The target is the small subunit of an assimilatory NAD(P)H nitrite reductase from Pseudomonadota, or possibly one domain of it. The site, built mostly from loops with some adjoining strands, is approached by an antibody Fv.

Target: MTNKHFACKVEDVPTDAAKIVTVSNMPIGVFKLNDGFHALLNICPHKGAALCEGPVCGTTKETDSTEFVYDRAGEIVRCAWHGWEFDIRSGEFLVDPKVKTRRFDVSVEGSDIYVHM

Starting antibody: VH: DVQLQESGPSLVKPSQTLSLTCSVTGDSITNDLWSWIRKFPGNRLEYMGFVLDDEYADYNPSLKSRISITRDTSKNQYYLDLNSVTTEDTATYYCANFGLEYWGQGTLVTVSA VL: DIVLTQSPATLSVTPGNSVSLSCRASQSIGDKLHWYQQKSHESPRLLIKYGTKLQSGIPSRFSGSGSGTDFTLSINSVETEDFGMYFCQQSDLYLKTFGGGTKLEIK

Here is the predicted structure of the unmutated complex.
């Protein structure tokens, strides 16, 4: 069973960066994407760096040519320590989705953002 | 007041699994993340890892192949399992909250044939 | 990895005198350095969080200073109950590390 916890106001969440909050002593990053709000544990599974405090970006993917394509702008957060890139919606490491940080469901009531845990 | 207490065997044979329990009173374990730390002979402290819930725990890379930290909310307890121990795992083991503000008293575990 | 180097390893002091214990981080950790006291047969006791924030119930003769890579724990007018081990601990990474400790002993 999950419980609803107040995280922050809608207006507090920047574009292209996380709002870092503490909910039940847990460091959580709240992100605003084009499909709504998303929340991840602000702990990188690689050595425990502050994941959600890293840059919000896209990622480079290989093509059938000699060129690399930058894709998914605003959908990726990159851990500043070793450059590991995580999908903001799923919390999954792009290279190996078995490696992930904890994701939390988010709901919005008026101007209030809640995380469920 | 939050209180933590370790329990488990004081002697474990090499190659066995070391299993410890931390009992938490004074707060629900759902209100924090929970840690295990150990102190080796010679006063070196090592952070072993933490557990959030059934879906997330994270561990010191040096231990990652042999360690598991889990919790049971109905008992308000969390657990350490350390597989394939050697004499180098002899240490005093502590449970603590994530912020390392509240610690158990510690339990000495000796790994010896 | 973030390595914390404490010095000196042992510090001998006569009660009533003041001392400073050093902790140096291998890289900048901002203010995310915490200090613990551990007496024989006891668990660690949190003294200072975030470099300078004295914890409730800790005597005011303890203070912390520093940021970045260099941190100091100071004890003004050491009392006999202060003898024991002192550890620094970083939380810039949530998989935390500790310094090697400084033993404070009676001179």
């Amino acid at each position: 069973m999950t419980n609803k916890h107040f995280a922050c106001k809608v207006e507090d969440v920047p574009t292209d960066a996380a709002k870092i909050v503490t909910v039940s002593n847990m460091p959580i990053g709240v992100f605003k994407l084009n499909d709504g709000f998303h929340a991840l544990l602000n702990i990188c599974p690689h050595k425990g760096a502050a994941l959600c405090e890293g840059p919000v970006c896209g990622t480079t993917k290989e093509t059938d040519s000699t060129e690399f394509v930058y894709d998914r702008a605003g959908e990726i957060v990159r851990c500043a320590w070793h450059g590991w890139e995580f999908d903001i919606r799923s919390g999954e490491f792009l290279v190996d989705p078995k490696v992930k940080t904890r994701r939390f469901d988010v709901s919005v009531e008026g101007s209030d953002i809640y995380v469920h845990m | 007041d939050v209180q933590l207490q370790e329990s488990g065997p004081s002697l474990v044979k090499p190659s066995q699994t070391l299993s410890l329990t931390c009992s938490v009173t004074g707060d629900s374990i759902t209100n924090d993340l929970w840690s295990w730390i150990r102190k080796f002979p010679g006063n070196r402290l090592e952070y072993m890892g933490f557990v959030l819930d059934d879906e997330y725990a994270d561990y010191n890379p040096s231990l990652k192949s042999r360690i598991s930290i889990t919790r049971d909310t109905s008992k308000n307890q969390y657990y350490l399992d350390l597989n394939s121990v050697t004499t180098e795992d002899t240490a005093t083991y502590y449970c603590a909250n994530f912020g390392l503000e509240y610690w158990g008293q510690g339990t000495l575990v000796t790994v010896s044939a | 990895d973030i390595v914390l180097t404490q010095s000196p390893a042992t510090l001998s002091v006569t009660p009533g005198n003041s001392v400073s214990l050093s902790c140096r981080a291998s890289q900048s950790i901002g203010d995310k350095l915490h200090w613990y006291q551990q007496k024989s047969h006891e668990s660690p006791r949190l003294l200072i969080k975030y470099g300078t924030k004295l914890q409730s119930g800790i005597p005011s003769r303890f203070s912390g200073s520093g940021s970045g890579t260099d941190f100091t724990l100071s004890i003004n007018s050491v009392e006999t109950e202060d003898f024991g081990m002192y550890f620094c601990q970083q939380s810039d990474l949530y998989l935390k590390t500790f310094g090697g400790g400084t033993k404070l002993e009676i001179k």

Every structure and binding change here is a computed prediction, not a measurement. Antibody residues are marked HC (heavy chain) or LC (light chain) and numbered sequentially along each chain; unmarked residues are the target's. Each trial edits the incumbent, the best design so far.

The first trial is HC L52I + LC D92T. HC Leu52, in CDR-H2, rests against Met26 and Leu41, while LC Asp92, in CDR-L3, grazes Gly48. Judged against the incumbent, the pair is predicted to diminish binding. No reliable pose emerges, so contacts cannot explain why.

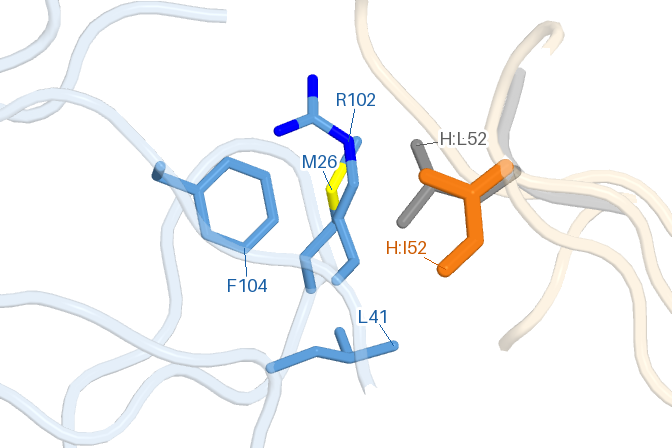
HC L52I beside Met26, Leu41 and Arg102, with the old side chain gray, the new one orange and target residues blue. Here and below, any dashes link polar atoms that lie close in one sampled model; some don't hold up in repeat predictions, and the text doesn't count them.

Next comes HC N31L + D32G + D58N + LC L95I. In CDR-H1, HC Asn31 brushes Ser24 and Asn25, and HC Asp32 hydrogen-bonds to Asn25. HC Asp58 skims Cys44 and Pro45; LC Leu95 skims Lys47 and Gly48. The predicted binding outlook is likely neutral. HC Leu31 reaches Ser24 and Met117, and HC Asn58 bonds to Pro45's backbone, but losing the Asn25 bond and HC Glu55's salt bridge with Arg102 may offset this. The incumbent stays.

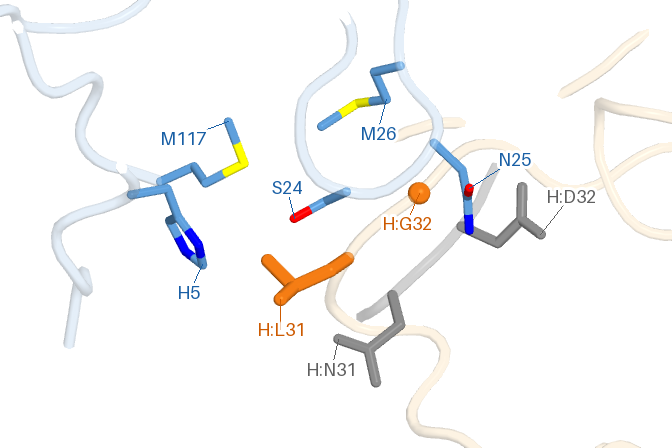
HC N31L + D32G near Ser24, Asn25, Met26 and Met117.

HC D32F + LC Y94F replaces the aspartate bonded to Asn25 and a tyrosine that lies against Pro27, Ile43 and Gly48, sharing a backbone hydrogen bond with the last. The variant's modelled hold is far looser than the incumbent's. Its placement is uncertain, though a phenyl ring cannot reproduce aspartate's hydrogen bond.

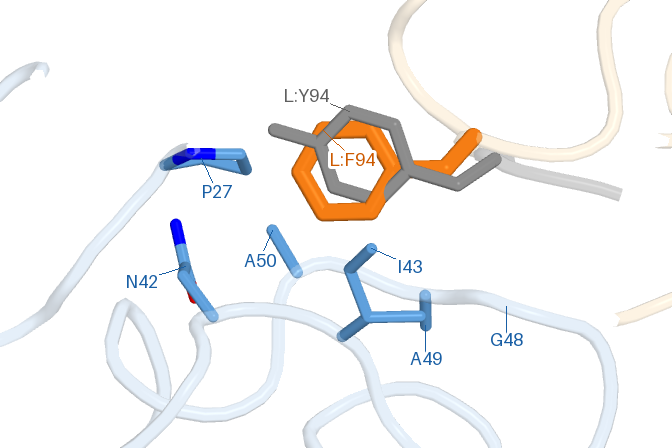
LC Y94F among Pro27, Ile43, Gly48 and Ala50.

HC D53Y + E55Y exchanges the CDR-H2 acids, both salt-bridged to Arg102. This is predicted to confer greatly diminished binding. There is no trustworthy pose, but neutral tyrosines cannot balance arginine's positive charge, a plausible cost.

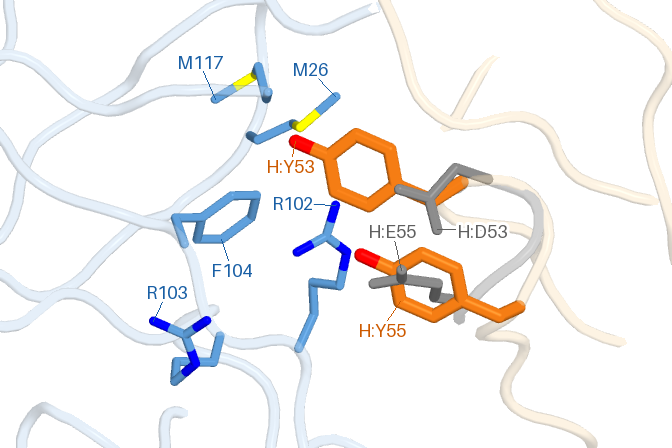
HC D53Y + E55Y, laid onto the earlier design's pose, near Arg102 and Phe104.

HC N31V + LC L95I alters residues that only graze the target, at Ser24 and Asn25 and at Lys47 and Gly48 respectively. The computed outlook is strongly negative. The complex cannot be modelled with confidence, and such faint original contacts offer no explanation.

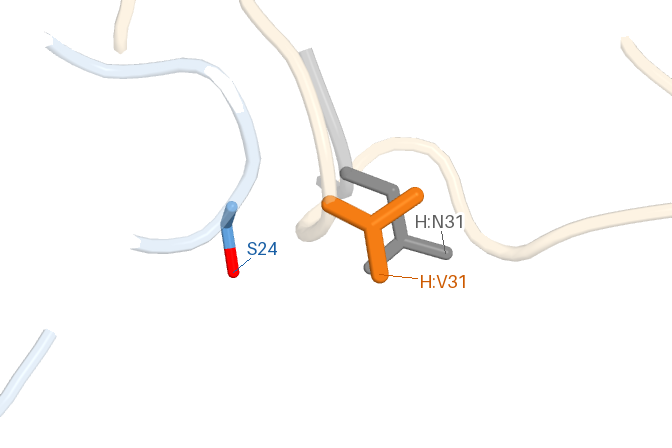
HC N31V next to Ser24.

HC D32G + D58M removes the acid bonded to Asn25 and the one skimming Cys44 and Pro45. The predicted hold is firmer, and this variant becomes the incumbent. HC Gly32 makes a backbone hydrogen bond with Ser24, HC Met58 settles against Ile43, Pro45 and Gly48, and HC Tyr56 bonds to Ile43's backbone. Flexible, nonpolar methionine probably suits that surface better than a carboxylate, although neither edit is tested alone. HC Glu55's salt bridge lapses.

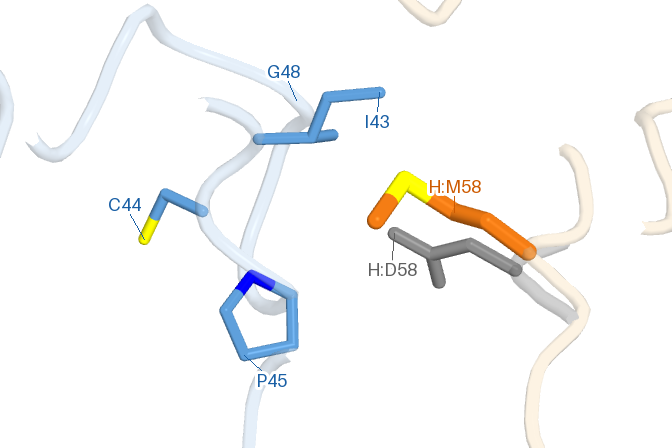
HC D58M alongside Ile43, Cys44, Pro45 and Gly48.

The following trial is HC Y56F + G99L + LC D92A + Y94A. Besides its bond to Ile43, HC Tyr56 touches Leu41, Thr101 and Arg102. HC Gly99, in CDR-H3, has no lasting contact, LC Asp92 grazes Gly48, and LC Tyr94 covers Pro27, Ile43, Gly48 and Ala50. Together the edits are predicted to improve binding, and all are carried forward.

HC Phe56 lies against Leu41, Ile43 and Thr101. HC Leu99 and the unchanged HC Asn97 both touch and hydrogen-bond to Asn25, the leucine through its backbone. LC Ala92 stays peripheral, while LC Ala94 keeps the Gly48 backbone bond, which needs no large side chain. Engaging Asn25 may help, but the credit cannot be divided.

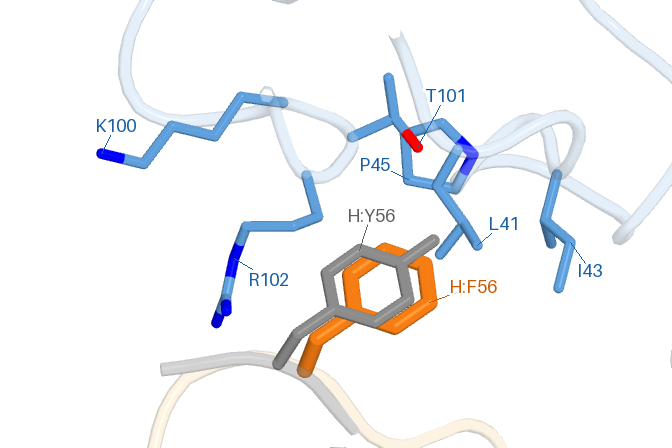
HC Y56F among Leu41, Ile43, Thr101 and Arg102.

In HC F50W + L52N + F98M + LC L93V, both phenylalanines start against Ile43, with HC Phe98 also meeting Pro27. HC Leu52 now leans on Arg102, and LC Leu93 on Ala49 and Trp81. The predicted outlook is strongly negative. No dependable pose results; reshaping so many nonpolar contacts at once may spoil the fit.

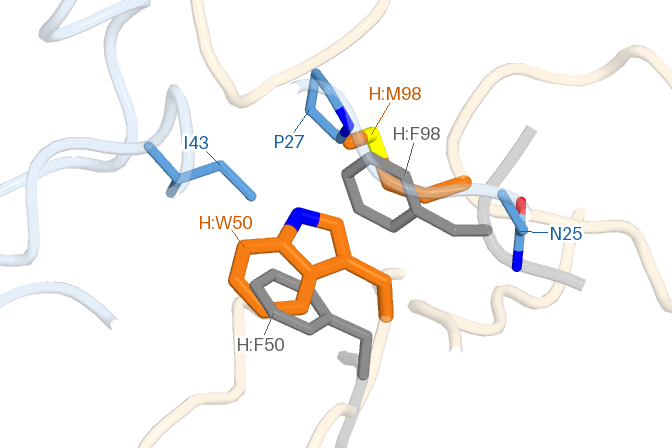
HC F98M + F50W around Asn25, Pro27 and Ile43.

HC E55D + LC A94F shortens an acid that now only brushes Arg102 and enlarges the alanine against Ile43 and Gly48. The modelled hold is looser. HC Asp55 remains marginal. LC Phe94 keeps the backbone bond but loses Ile43, as does HC Phe56, and HC Met58 leaves Lys47 and Gly48. The ring may be displacing its neighbors.

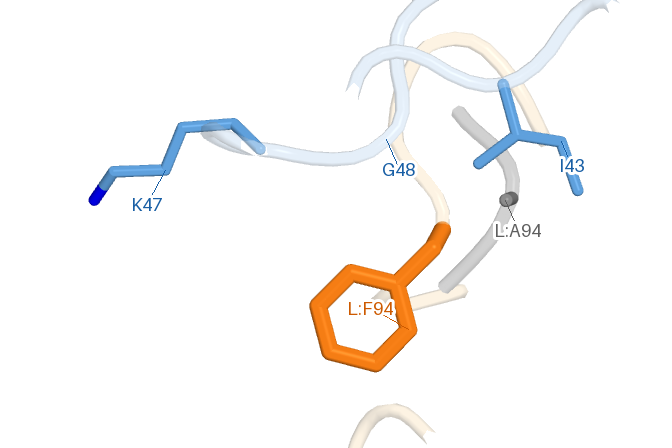
LC A94F beside Ile43, Lys47 and Gly48.

HC N31A + G32V + N97Q + F98T spans two loops. HC Asn31 and HC Gly32 now only skim Ser24 and nearby residues, HC Asn97 bonds to Asn25, and HC Phe98 covers Pro27 and Ile43. Binding is predicted to fall sharply. HC Val32 meets Ser24, but the other new residues make only glancing contact. Gone are the CDR-H3 bonds to Asn25, the ring over Pro27 and Ile43, and LC Lys32's salt bridge with Glu53, losses that probably add up.

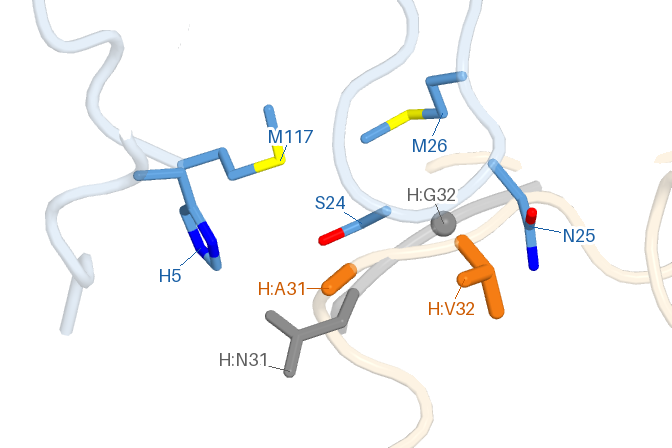
HC N31A + G32V near His5, Ser24, Met26 and Met117.

HC L52N + LC K32I changes the leucine against Arg102 and the CDR-L1 lysine paired with Glu53. The computed outlook is strongly negative. HC Asn52 hydrogen-bonds to Arg102 and HC Glu55 pairs with Lys100, yet LC Ile32 finds no partner and the CDR-H3 bonds to Asn25 disappear. The new polar contacts apparently cannot repay those losses.

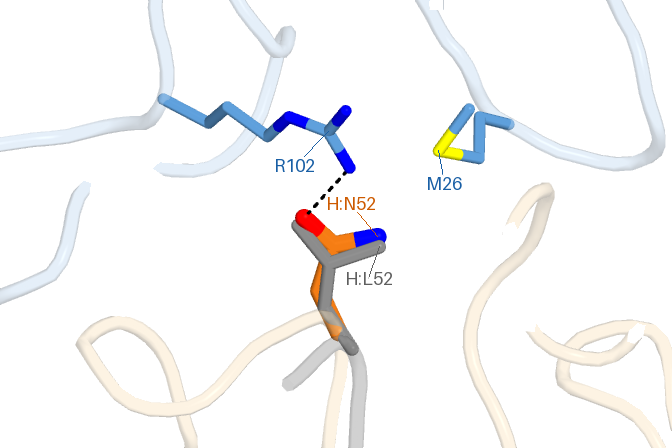
HC L52N with Met26 and Arg102.

HC L33F + M58L + L99F + LC L93F swaps nonpolar residues: HC Leu33 on Met26, HC Met58 on Pro45, Lys47 and Gly48, HC Leu99 on Asn25, and LC Leu93 on Ala49 and Trp81. The predicted hold is looser. HC Phe33 spreads to Leu41 and Ile43, and LC Phe93 to Lys47, Gly48 and His82. However, HC Leu58 retains only Pro45, and CDR-H3 stops hydrogen-bonding to Asn25. Broader contact evidently need not mean better fit.

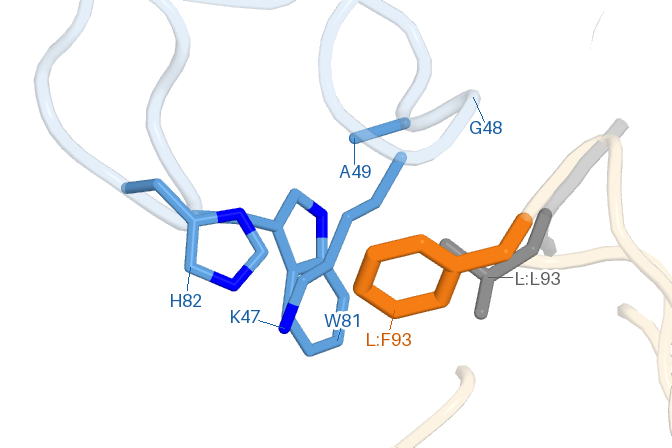
LC L93F among Lys47, Ala49, Trp81 and His82.

HC L33Y + LC L93P revisits the leucines on Met26 and on Ala49 and Trp81. Essentially no change in binding is predicted, so the incumbent stands. HC Tyr33 only brushes Pro27 and Ile43, while LC Pro93 meets Gly48 and Trp81. HC Leu52 shifts onto Met26 and Leu41, and HC Gly32 bonds to Ser24, perhaps compensating as HC Asn97 leaves Asn25.

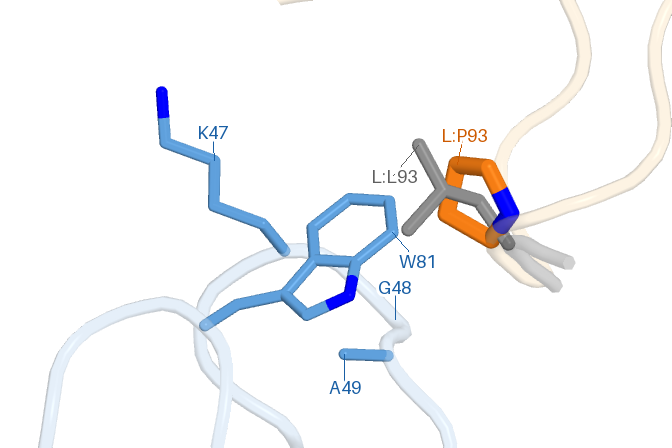
LC L93P near Gly48, Ala49 and Trp81.

HC L33V + F50L shrinks the side chains resting on Met26 and Ile43. The predicted outlook is likely negative. HC Val33 bonds to Asn25 through its backbone, but HC Leu99 lets go of Asn25, and HC Leu50 makes no steady contact. Leucine may be too short to replace the ring against Ile43.

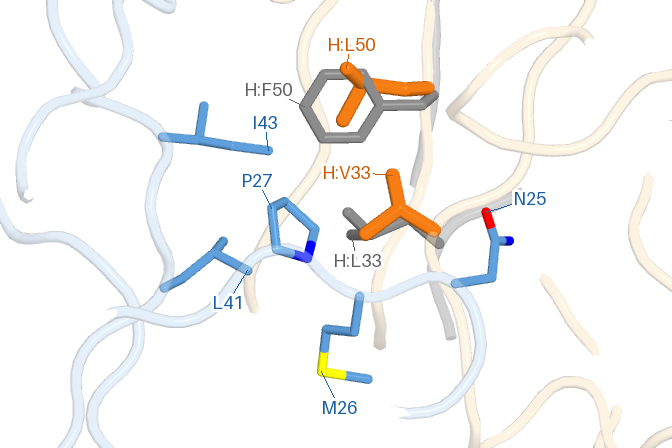
HC L33V + F50L facing Asn25, Met26 and Ile43.

HC G32Y + LC K32N + L93N + A94W edits the glycine skimming Ser24 and Met26, the lysine paired with Glu53, the leucine on Ala49 and Trp81, and the alanine on Ile43 and Gly48. The computed hold is far looser. Without a credible pose, crowding by the rings and loss of the charge pair are only conjectures.

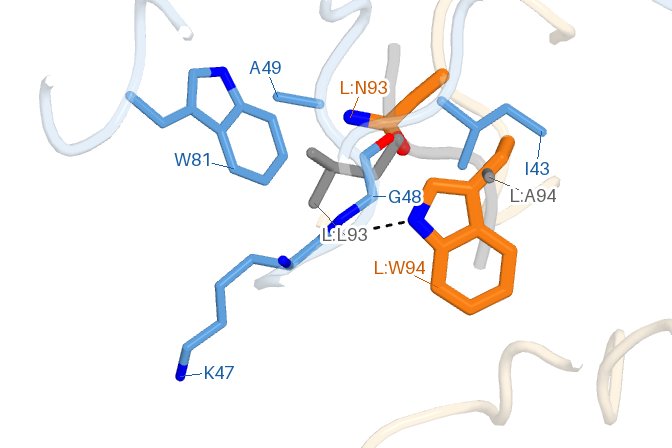
LC A94W + L93N near Ile43, Gly48, Ala49 and Trp81.

HC F56K + L99I replaces the ring against Leu41, Ile43 and Thr101 and the leucine on Asn25. Greatly diminished binding is predicted. HC Ile99 keeps the backbone bond but loses the snug contact, and HC Lys56 merely grazes Lys100. A positive side chain seems ill suited to a nonpolar patch bordered by Lys100 and Arg102.

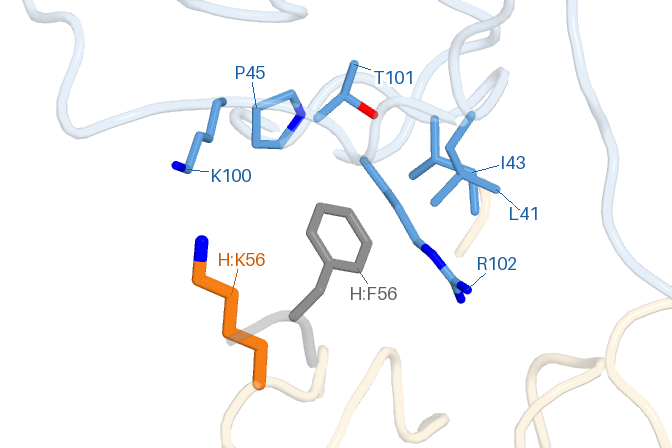
HC F56K near Leu41, Ile43, Lys100 and Arg102.

HC N31V + E101N changes an asparagine brushing His5 and Ser24 and a CDR-H3 glutamate with no lasting target contact. The predicted outlook is likely positive, and both edits enter the incumbent. HC Val31 nestles against Ser24 and Met117, while HC Asn101 stays clear of the target. The nonpolar contact may help, but the same valine fared badly with LC L95I in the starting design, so context or the removed charge could matter.

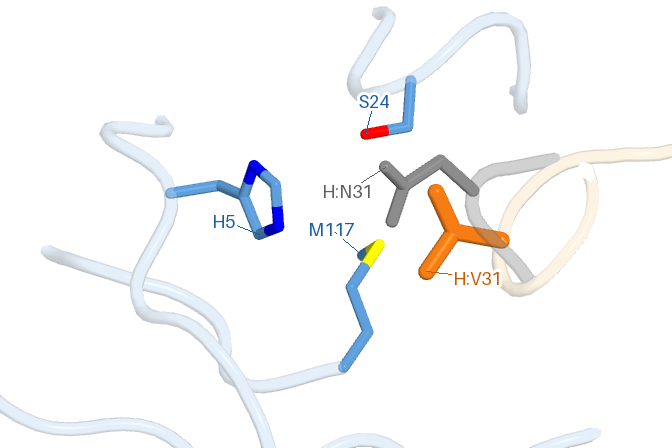
HC N31V with His5, Ser24 and Met117.

HC G32E + D53T replaces the glycine skimming Ser24 and Met26 and the aspartate salt-bridged to Arg102. The modelled hold is far looser. HC Glu32 hydrogen-bonds to Asn25, but HC Thr53 hardly reaches Arg102, HC Val31 leaves Ser24, and LC Lys32 parts from Glu53. The broken salt bridges probably outweigh the new bond.

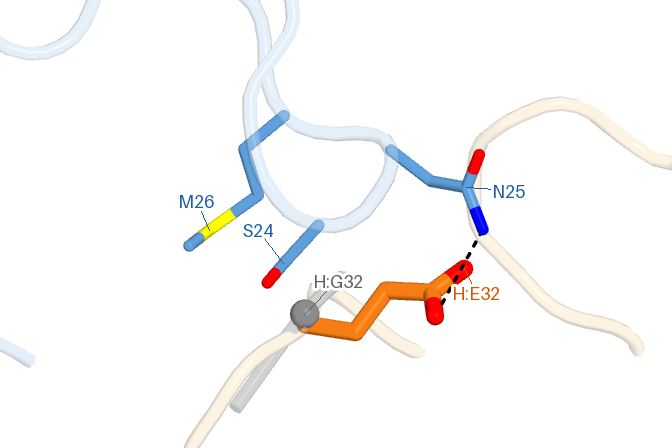
HC G32E beside Ser24, Asn25 and Met26.

The best design overall carries HC N31V + D32G + Y56F + D58M + G99L + E101N + LC D92A + Y94A. It is predicted to bind far better than the starting antibody, with a confidently modelled interface.

Final antibody: VH: DVQLQESGPSLVKPSQTLSLTCSVTGDSITVGLWSWIRKFPGNRLEYMGFVLDDEFAMYNPSLKSRISITRDTSKNQYYLDLNSVTTEDTATYYCANFLLNYWGQGTLVTVSA VL: DIVLTQSPATLSVTPGNSVSLSCRASQSIGDKLHWYQQKSHESPRLLIKYGTKLQSGIPSRFSGSGSGTDFTLSINSVETEDFGMYFCQQSALALKTFGGGTKLEIK

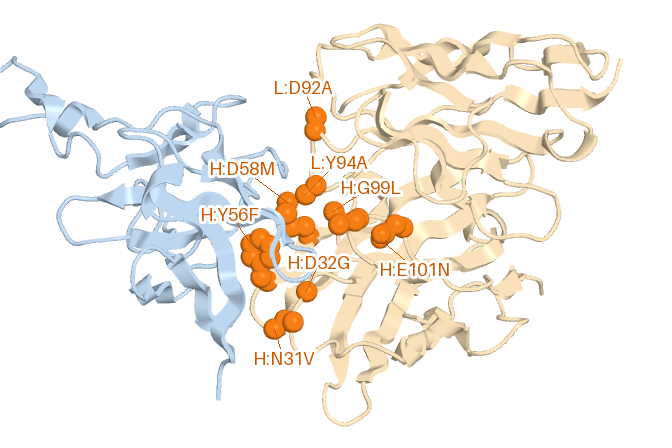
The final complex, target pale blue and antibody pale orange, with side chains that differ from the start as orange spheres.

Because edits always came in groups, preferences at single positions remain inferences. The predictions favor a nonpolar core: phenylalanines at HC 50 and HC 98 against Ile43, another at HC 56 on Leu41 and Thr101, and methionine at HC 58 along Pro45, Lys47 and Gly48. Around it, they favor valine at HC 31 by Met117, leucine at HC 33 on Met26, HC Asn97 and HC Leu99 engaging Asn25, and leucine or proline at LC 93 against Trp81. Small residues suit HC 32 and LC 94, the latter bonding to Gly48 through its backbone. Charges belong opposite their partners, HC Asp53 at Arg102 and LC Lys32 at Glu53. The predictions argue against removing those salt bridges, adding bulk at HC 32 or LC 94, replacing HC Leu52, putting lysine at HC 56, or trading away the core's phenylalanines.